Scientist: The target is a bacterial Rho termination factor N-terminal domain-containing protein: MSEVDTETPVVQDELATLKHRADMLGISYHPSIGVEKLREKVRAALEEAAPATASQEEEPSVPEEETLAQKRVRLRKEAAALVRIRVTCMNPAKAEWEGEVFTAGNASVGSFRKYVPFNADEGWHVPNIIYKQMRDRQCQVFTTVRDSRGNSVRKGKLIREFAIEVLPQLTKAELEELARRQAMAGSID

The starting minibinder is: QYYDVWIVKYKGNYELHVFDEDGFYYTDDQSKSLDDVLSFLRLKYGDNYRLKGYLLEYNELPFR

Predicted complex (target, then binder):
Amino acid sequence: MSEVDTETPVVQDELATLKHRADMLGISYHPSIGVEKLREKVRAALEEAAPATASQEEEPSVPEEETLAQKRVRLRKEAAALVRIRVTCMNPAKAEWEGEVFTAGNASVGSFRKYVPFNADEGWHVPNIIYKQMRDRQCQVFTTVRDSRGNSVRKGKLIREFAIEVLPQLTKAELEELARRQAMAGSID
Amino acid sequence: QYYDVWIVKYKGNYELHVFDEDGFYYTDDQSKSLDDVLSFLRLKYGDNYRLKGYLLEYNELPFR
Repeated sequence: MSEVDTETPVVQDELATLKHRADMLGISYHPSIGVEKLREKVRAALEEAAPATASQEEEPSVPEEETLAQKRVRLRKEAAALVRIRVTCMNPAKAEWEGEVFTAGNASVGSFRKYVPFNADEGWHVPNIIYKQMRDRQCQVFTTVRDSRGNSVRKGKLIREFAIEVLPQLTKAELEELARRQAMAGSID
Repeated sequence: QYYDVWIVKYKGNYELHVFDEDGFYYTDDQSKSLDDVLSFLRLKYGDNYRLKGYLLEYNELPFR
């Protein structure tokens, strides 16, 4: 029974993974911190950064008195604000890719990780923080020097990876019309 | 000027995670080939990075 050898590296990977998550969340820790203590710190930070905002209802408070908590909510709303886009991938190495997962965030607004399909003709909604990172995204491509007849030399360079078209957002009226049509289709006398 | 970077393995792909000087983090490259990600890292960042993690496997990431 020699199954132990295949499982040993996983333990060290967990601590390194937790340190990575802590760094992304802006959590301070001693370099000698143990797995259990770091796991608790990360869990606590995720609970604080993931407010119980599953409800669509915003606080009805008038902005005449913006607290620090309300400012944090506003900044998160601005980062999470949806942008409707159509994405074309310009990277030749991804010609067969149907889409990609993107991650963006900071300690103030938390972490966003979203799948974005390529060539979605109907558009796709992404958080503004994701859209901005996709806009700046670069990839490596190779070009062939066309001078030498005896030698073709490939040279790598960076290009913009995505061509992004920002589409008009669906209005509240358009969303309500869609919902009304669906209701009428499903239940008329 | 140094960027903190991580190489993350997720669902058969390799992701380059970057933490910039403004405290913003993001995936800056993704490929099925580890060599392609490493090539991108060297091409874009030269020597101006610190590799803080290598081949970290994520089953669960913080998401919103």

Colleague: Every structure and binding effect here is computed, not measured.

Scientist: For the first round, can I order Glu15→Tyr + Ser31→Tyr + Lys44→Tyr without losing binding?

Colleague: No, predicted binding drops sharply, so the start remains the working design. Glu15 formed a salt bridge with target Arg113, Ser31 grazed target Trp97, and Lys44 lay against target Leu158. The variant has no reliable placement. Losing the charge pair may matter, but these substitutions can't be separated.

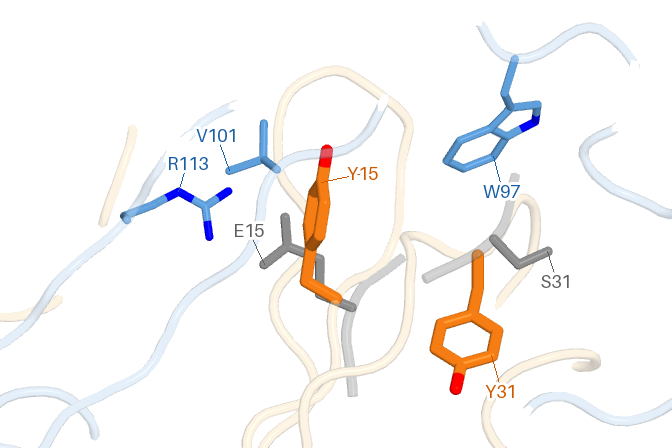
Glu15→Tyr and Ser31→Tyr on the earlier pose near target Trp97 and Arg113, with old side chains gray, new ones orange and target residues blue. Here and below, any dashes link polar atoms that lie close in one sampled model; only those that persist from model to model count as bonds in the text.

Scientist: What happens to binding with Phe24→Asn + Gln30→Trp + Tyr58→Gln?

Colleague: Predicted binding falls steeply, and no dependable pose emerges. Phe24 touched target Asn106, and Tyr58 the target's His20 region. Gln30 fitted against target Trp97 and Glu100, where tryptophan may be too bulky.

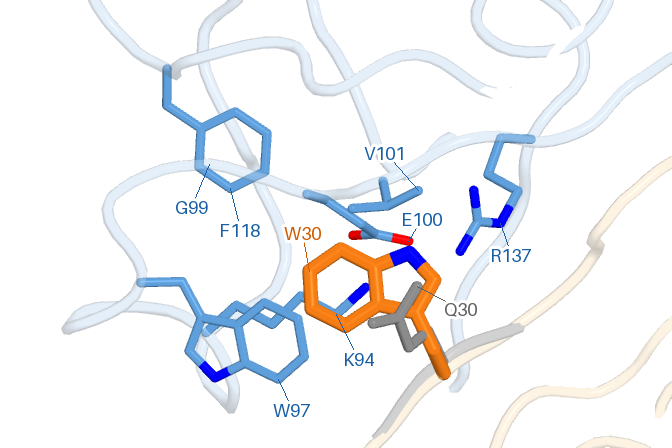
Gln30→Trp on the earlier pose, near target Trp97 and Glu100.

Scientist: Does Asp28→Gly + Lys32→Ile + Arg64→Phe gain or lose affinity?

Colleague: It loses much of its predicted affinity. Gly28 keeps the backbone hydrogen bond to target Arg137, Ile32 makes no lasting contact, and Phe64 reaches target Thr103. But the binder shifts, losing the Glu15 salt bridge and contacts with target His20, which probably outweighs that gain.

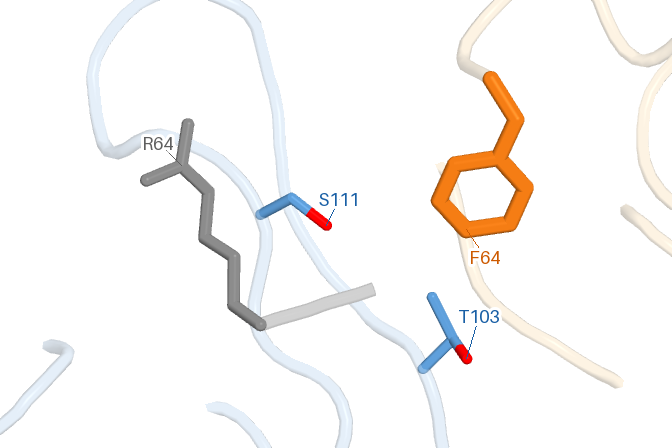
Arg64→Phe by target Thr103 and Ser111, with the old binder overlaid on the new pose.

Scientist: Would Asn13→Gln + Glu15→Lys + Arg64→Ala bind more strongly or weakly?

Colleague: Far more weakly, by prediction, with no trustworthy pose. Asn13 rested on target Trp97, and Arg64 hardly reached the target. Lys15 would put a positive charge beside target Arg113, making repulsion a plausible contributor.

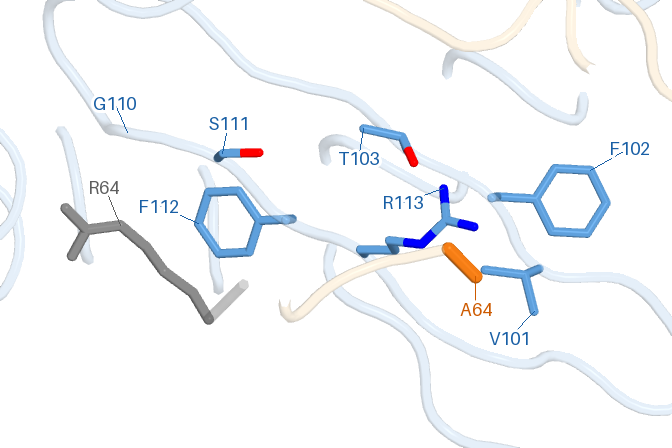
Arg64→Ala on the earlier pose, near target Ser111 and Arg113.

Scientist: Does Phe24→Tyr + Lys44→Arg + Pro62→Lys at least match the working design?

Colleague: No, it is predicted to fall short. Tyr24 keeps touching target Asn106, Arg44 retains target Leu158 and adds a hydrogen bond to target Gln138, and position 62 stays uninvolved. However, the binder moves, losing contacts with target Ala16 and His20. An added hydrogen bond needn't improve the whole interface.

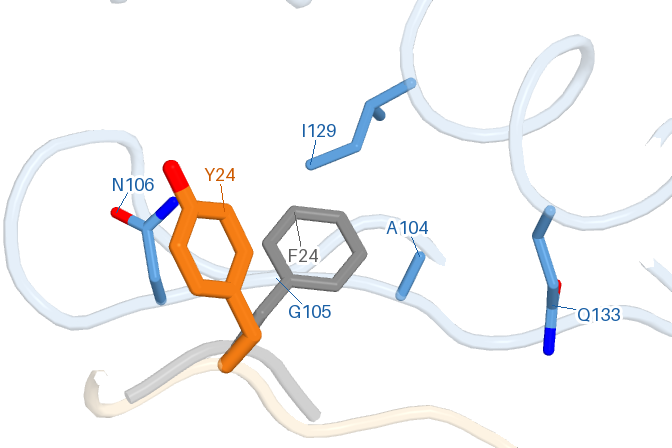
Phe24→Tyr beside target Gly105 and Asn106.

Scientist: Would you expect Tyr58→Asn to help engage the target?

Colleague: No, predicted engagement is about the same, and the substitution isn't kept. This loop tyrosine lay against target Thr17, His20 and Arg21. Asparagine makes no lasting contact, and binder Trp6 and His17 also leave target His20 as the pose shifts. That patch seems dispensable.

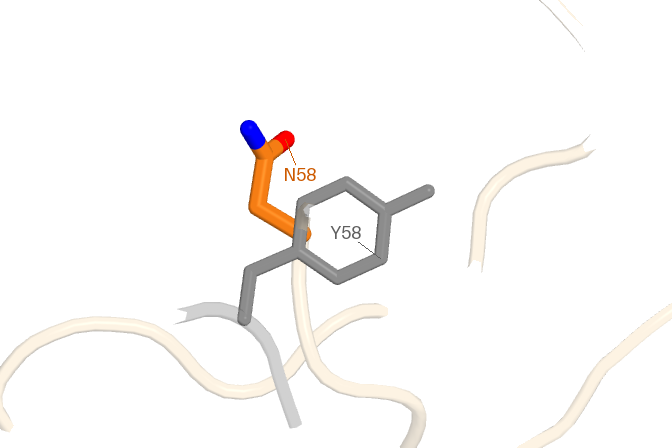
Tyr58→Asn, with the old binder overlaid on the new pose and no target residue close enough to draw.

Scientist: Can I order Tyr58→Arg without worrying?

Colleague: No, binding likely drops heavily, and the pose becomes uncertain. Since asparagine was tolerated, losing the tyrosine's contacts can't explain it. Perhaps a long, positive side chain is unwelcome near target Arg21 or Arg113.

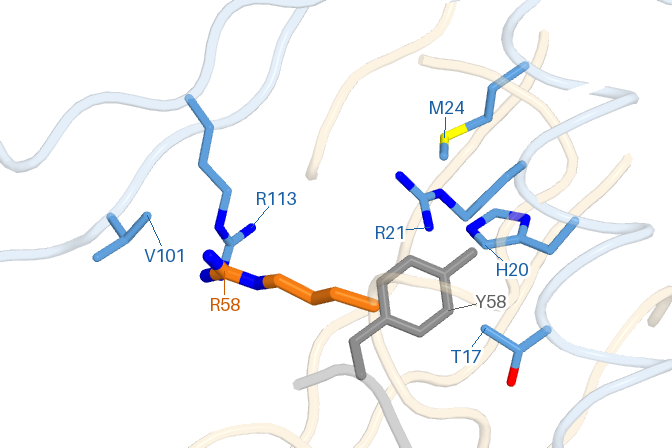
Tyr58→Arg on the earlier pose, near target His20, Arg21 and Arg113.

Scientist: What does Val8→Thr + Phe40→Ile + Phe63→Met do to binding?

Colleague: Computed binding decreases greatly, leaving no credible placement. Val8 only brushed target His20, but Phe40, on the binder's helix, covered target Gln138, Cys139 and Leu158, while Phe63 met target Arg113. Either ring's broad surface could be missed.

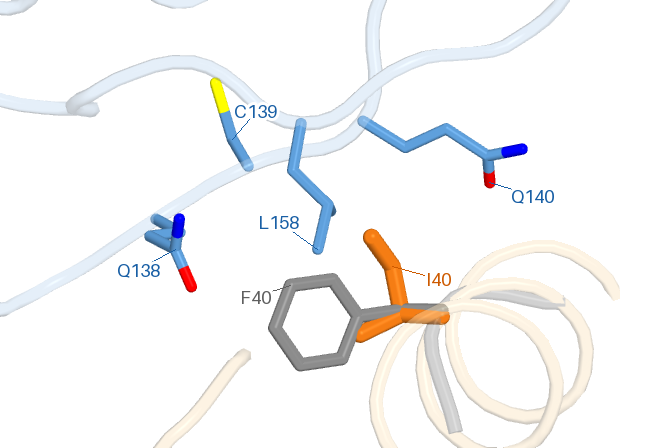
Phe40→Ile on the earlier pose, by target Gln138, Cys139 and Leu158.

Scientist: Does Tyr10→Val + Asp29→Phe + Arg64→Leu gain affinity or lose it?

Colleague: The prediction is a large loss, without a settled pose. All three original residues only skimmed the target, so their contacts don't explain it.

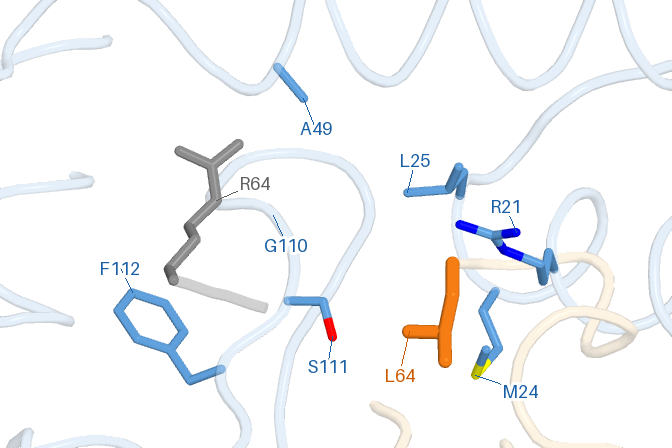
Arg64→Leu on the earlier pose, near target Met24 and Ser111.

Scientist: Is Val8→Thr + Gln30→Asp + Leu56→Trp a stronger or weaker binder?

Colleague: Much weaker in the model, which can't place it reliably. Val8 was marginal, and Leu56 touched target Ala16 and His20. Asp30 would bring negative charge near target Glu100, where glutamine was neutral, though that is only one possible cause.

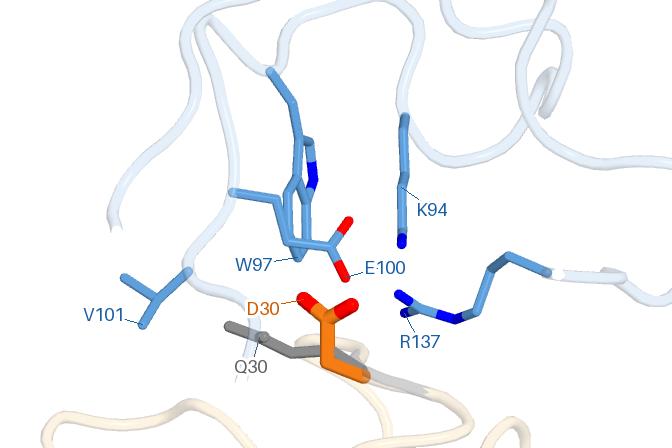
Gln30→Asp on the earlier pose, near target Lys94, Trp97 and Glu100.

Scientist: I need something at least as good as the working design. Does Leu43→Phe clear that bar?

Colleague: Yes, it is predicted to surpass it, and becomes the working design. Leucine on the binder's helix touched target Gln140, Lys157 and Leu158. Phenylalanine keeps those and reaches target Gly156, so its flat ring probably covers this strand better. The binder shifts and Trp6 and His17 release target His20, again suggesting that patch is optional.

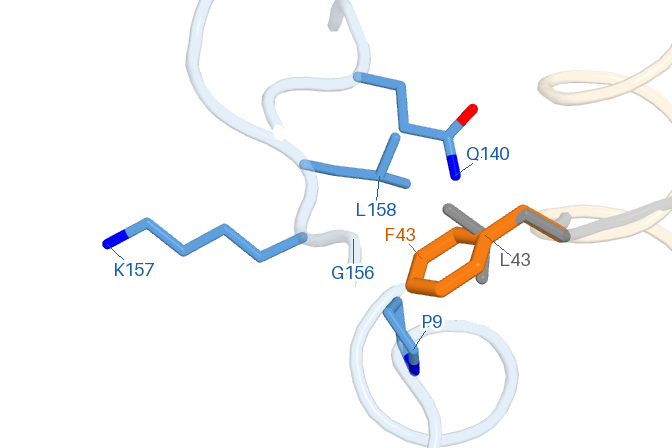
Leu43→Phe against target Gln140, Gly156, Lys157 and Leu158, with the old binder overlaid on the new pose.

Scientist: Should Thr27→Asn help engagement?

Colleague: Yes, the prediction improves, and it is carried forward. Threonine, on the binder's third strand, already hydrogen-bonded to target Thr103's backbone. Asparagine preserves that, adds hydrogen bonds to target Val101's backbone and Arg137, and touches target Phe102. Its amide can both donate and accept, which likely suits an exposed strand edge. Binder Lys44 also gains a hydrogen bond to target Gln138.

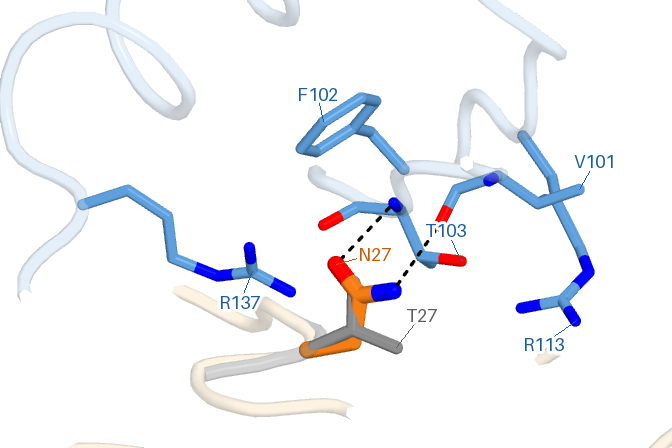
Thr27→Asn beside target Val101, Phe102, Thr103 and Arg137.

Scientist: Can I order Asp4→Tyr + Tyr25→His + Gln30→Ala without sacrificing binding?

Colleague: Yes, binding should improve, and all three join the working design. Position 4 stays off the interface. His25 keeps tyrosine's backbone pairing with target Gly105 and adds hydrogen bonds to Gly105 and Ser111 there. Ala30 gives up target Glu100 and Val101 but retains Trp97 and the backbone bond to Lys94. Histidine's compact polar ring may help, but no variant isolates it.

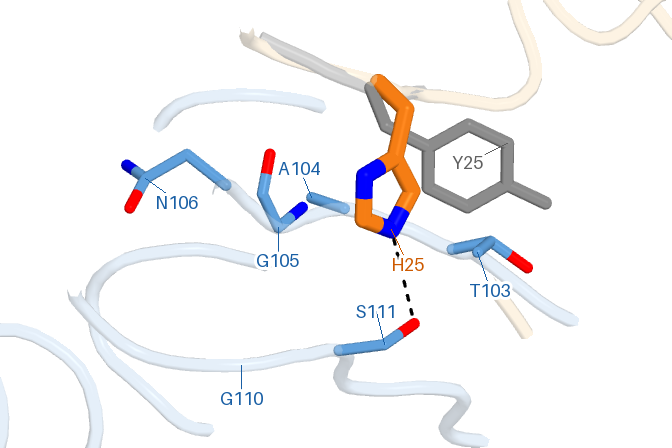
Tyr25→His beside target Gly105 and Ser111.

Scientist: What happens to binding with Lys44→Ser?

Colleague: Predicted binding collapses, along with any clear pose, so lysine stays. Its long hydrocarbon stem lay against target Leu158, which serine is probably too short to reach. Arginine kept that contact earlier, though in a variant predicted to be weaker.

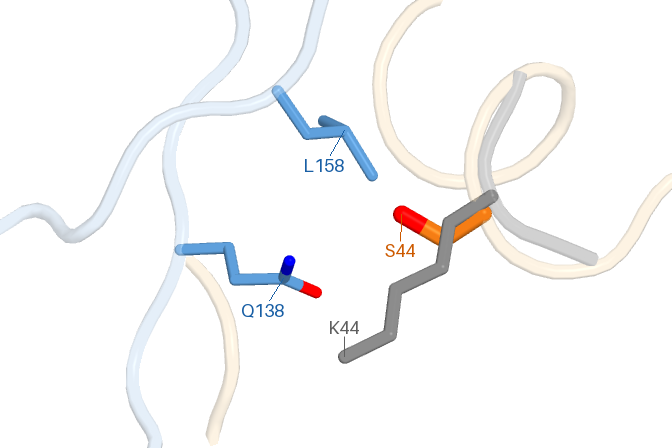
Lys44→Ser on the earlier pose, near target Gln138 and Leu158.

Scientist: Does Phe24→Thr gain or lose affinity?

Colleague: Neither; predicted affinity is about unchanged, and phenylalanine stays. Its ring rested on target Asn106, whereas threonine only grazes target Gly105 and Asn106. That ring apparently contributes little.

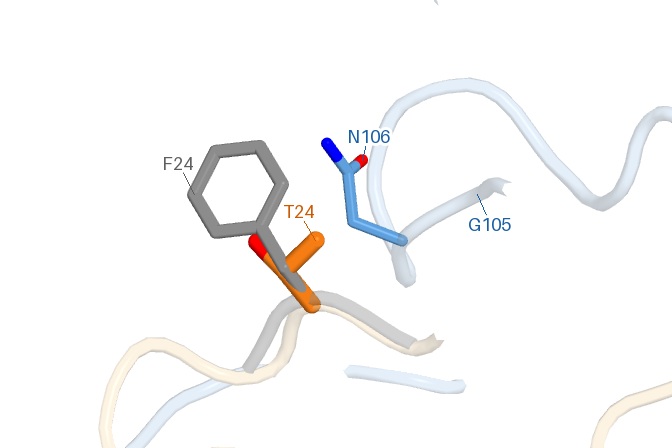
Phe24→Thr by target Gly105 and Asn106, with the old binder overlaid on the new pose.

Scientist: Which design comes out best?

Colleague: The one carrying Asp4→Tyr + Tyr25→His + Thr27→Asn + Gln30→Ala + Leu43→Phe, predicted to bind far better than the start, with a confidently modelled interface: QYYYVWIVKYKGNYELHVFDEDGFHYNDDASKSLDDVLSFLRFKYGDNYRLKGYLLEYNELPFR

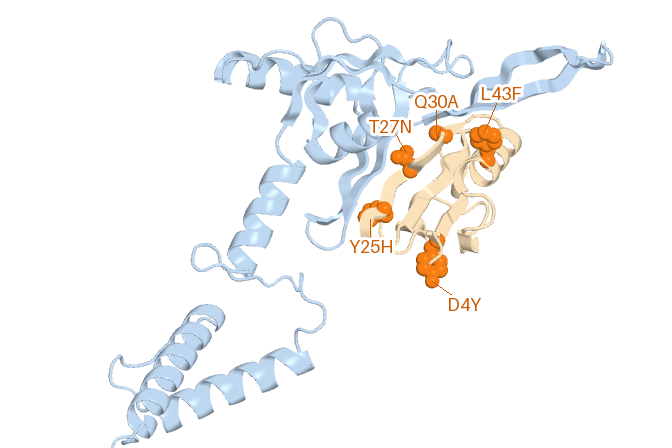
The final complex, with the target pale blue, the binder pale orange and changed side chains as orange spheres.

Scientist: What does this target want from a binder?

Colleague: The predictions favor a binder strand paired with the target's Val101 to Gly105 edge, with hydrogen-bonding side chains: asparagine at 27 and, less certainly, histidine at 25. On the binder's helix, they favor aromatic Phe43 and long Lys44 around target Leu158, alongside the retained Phe40. Acidic Glu15, facing target Arg113, also looks worth keeping, although it never changed alone.

The ring at binder position 24 and contacts with target His20 appear optional. The predictions argue against serine at 44 and arginine at 58 and, more tentatively, against lysine at 15 or a bulky or acidic residue at 30.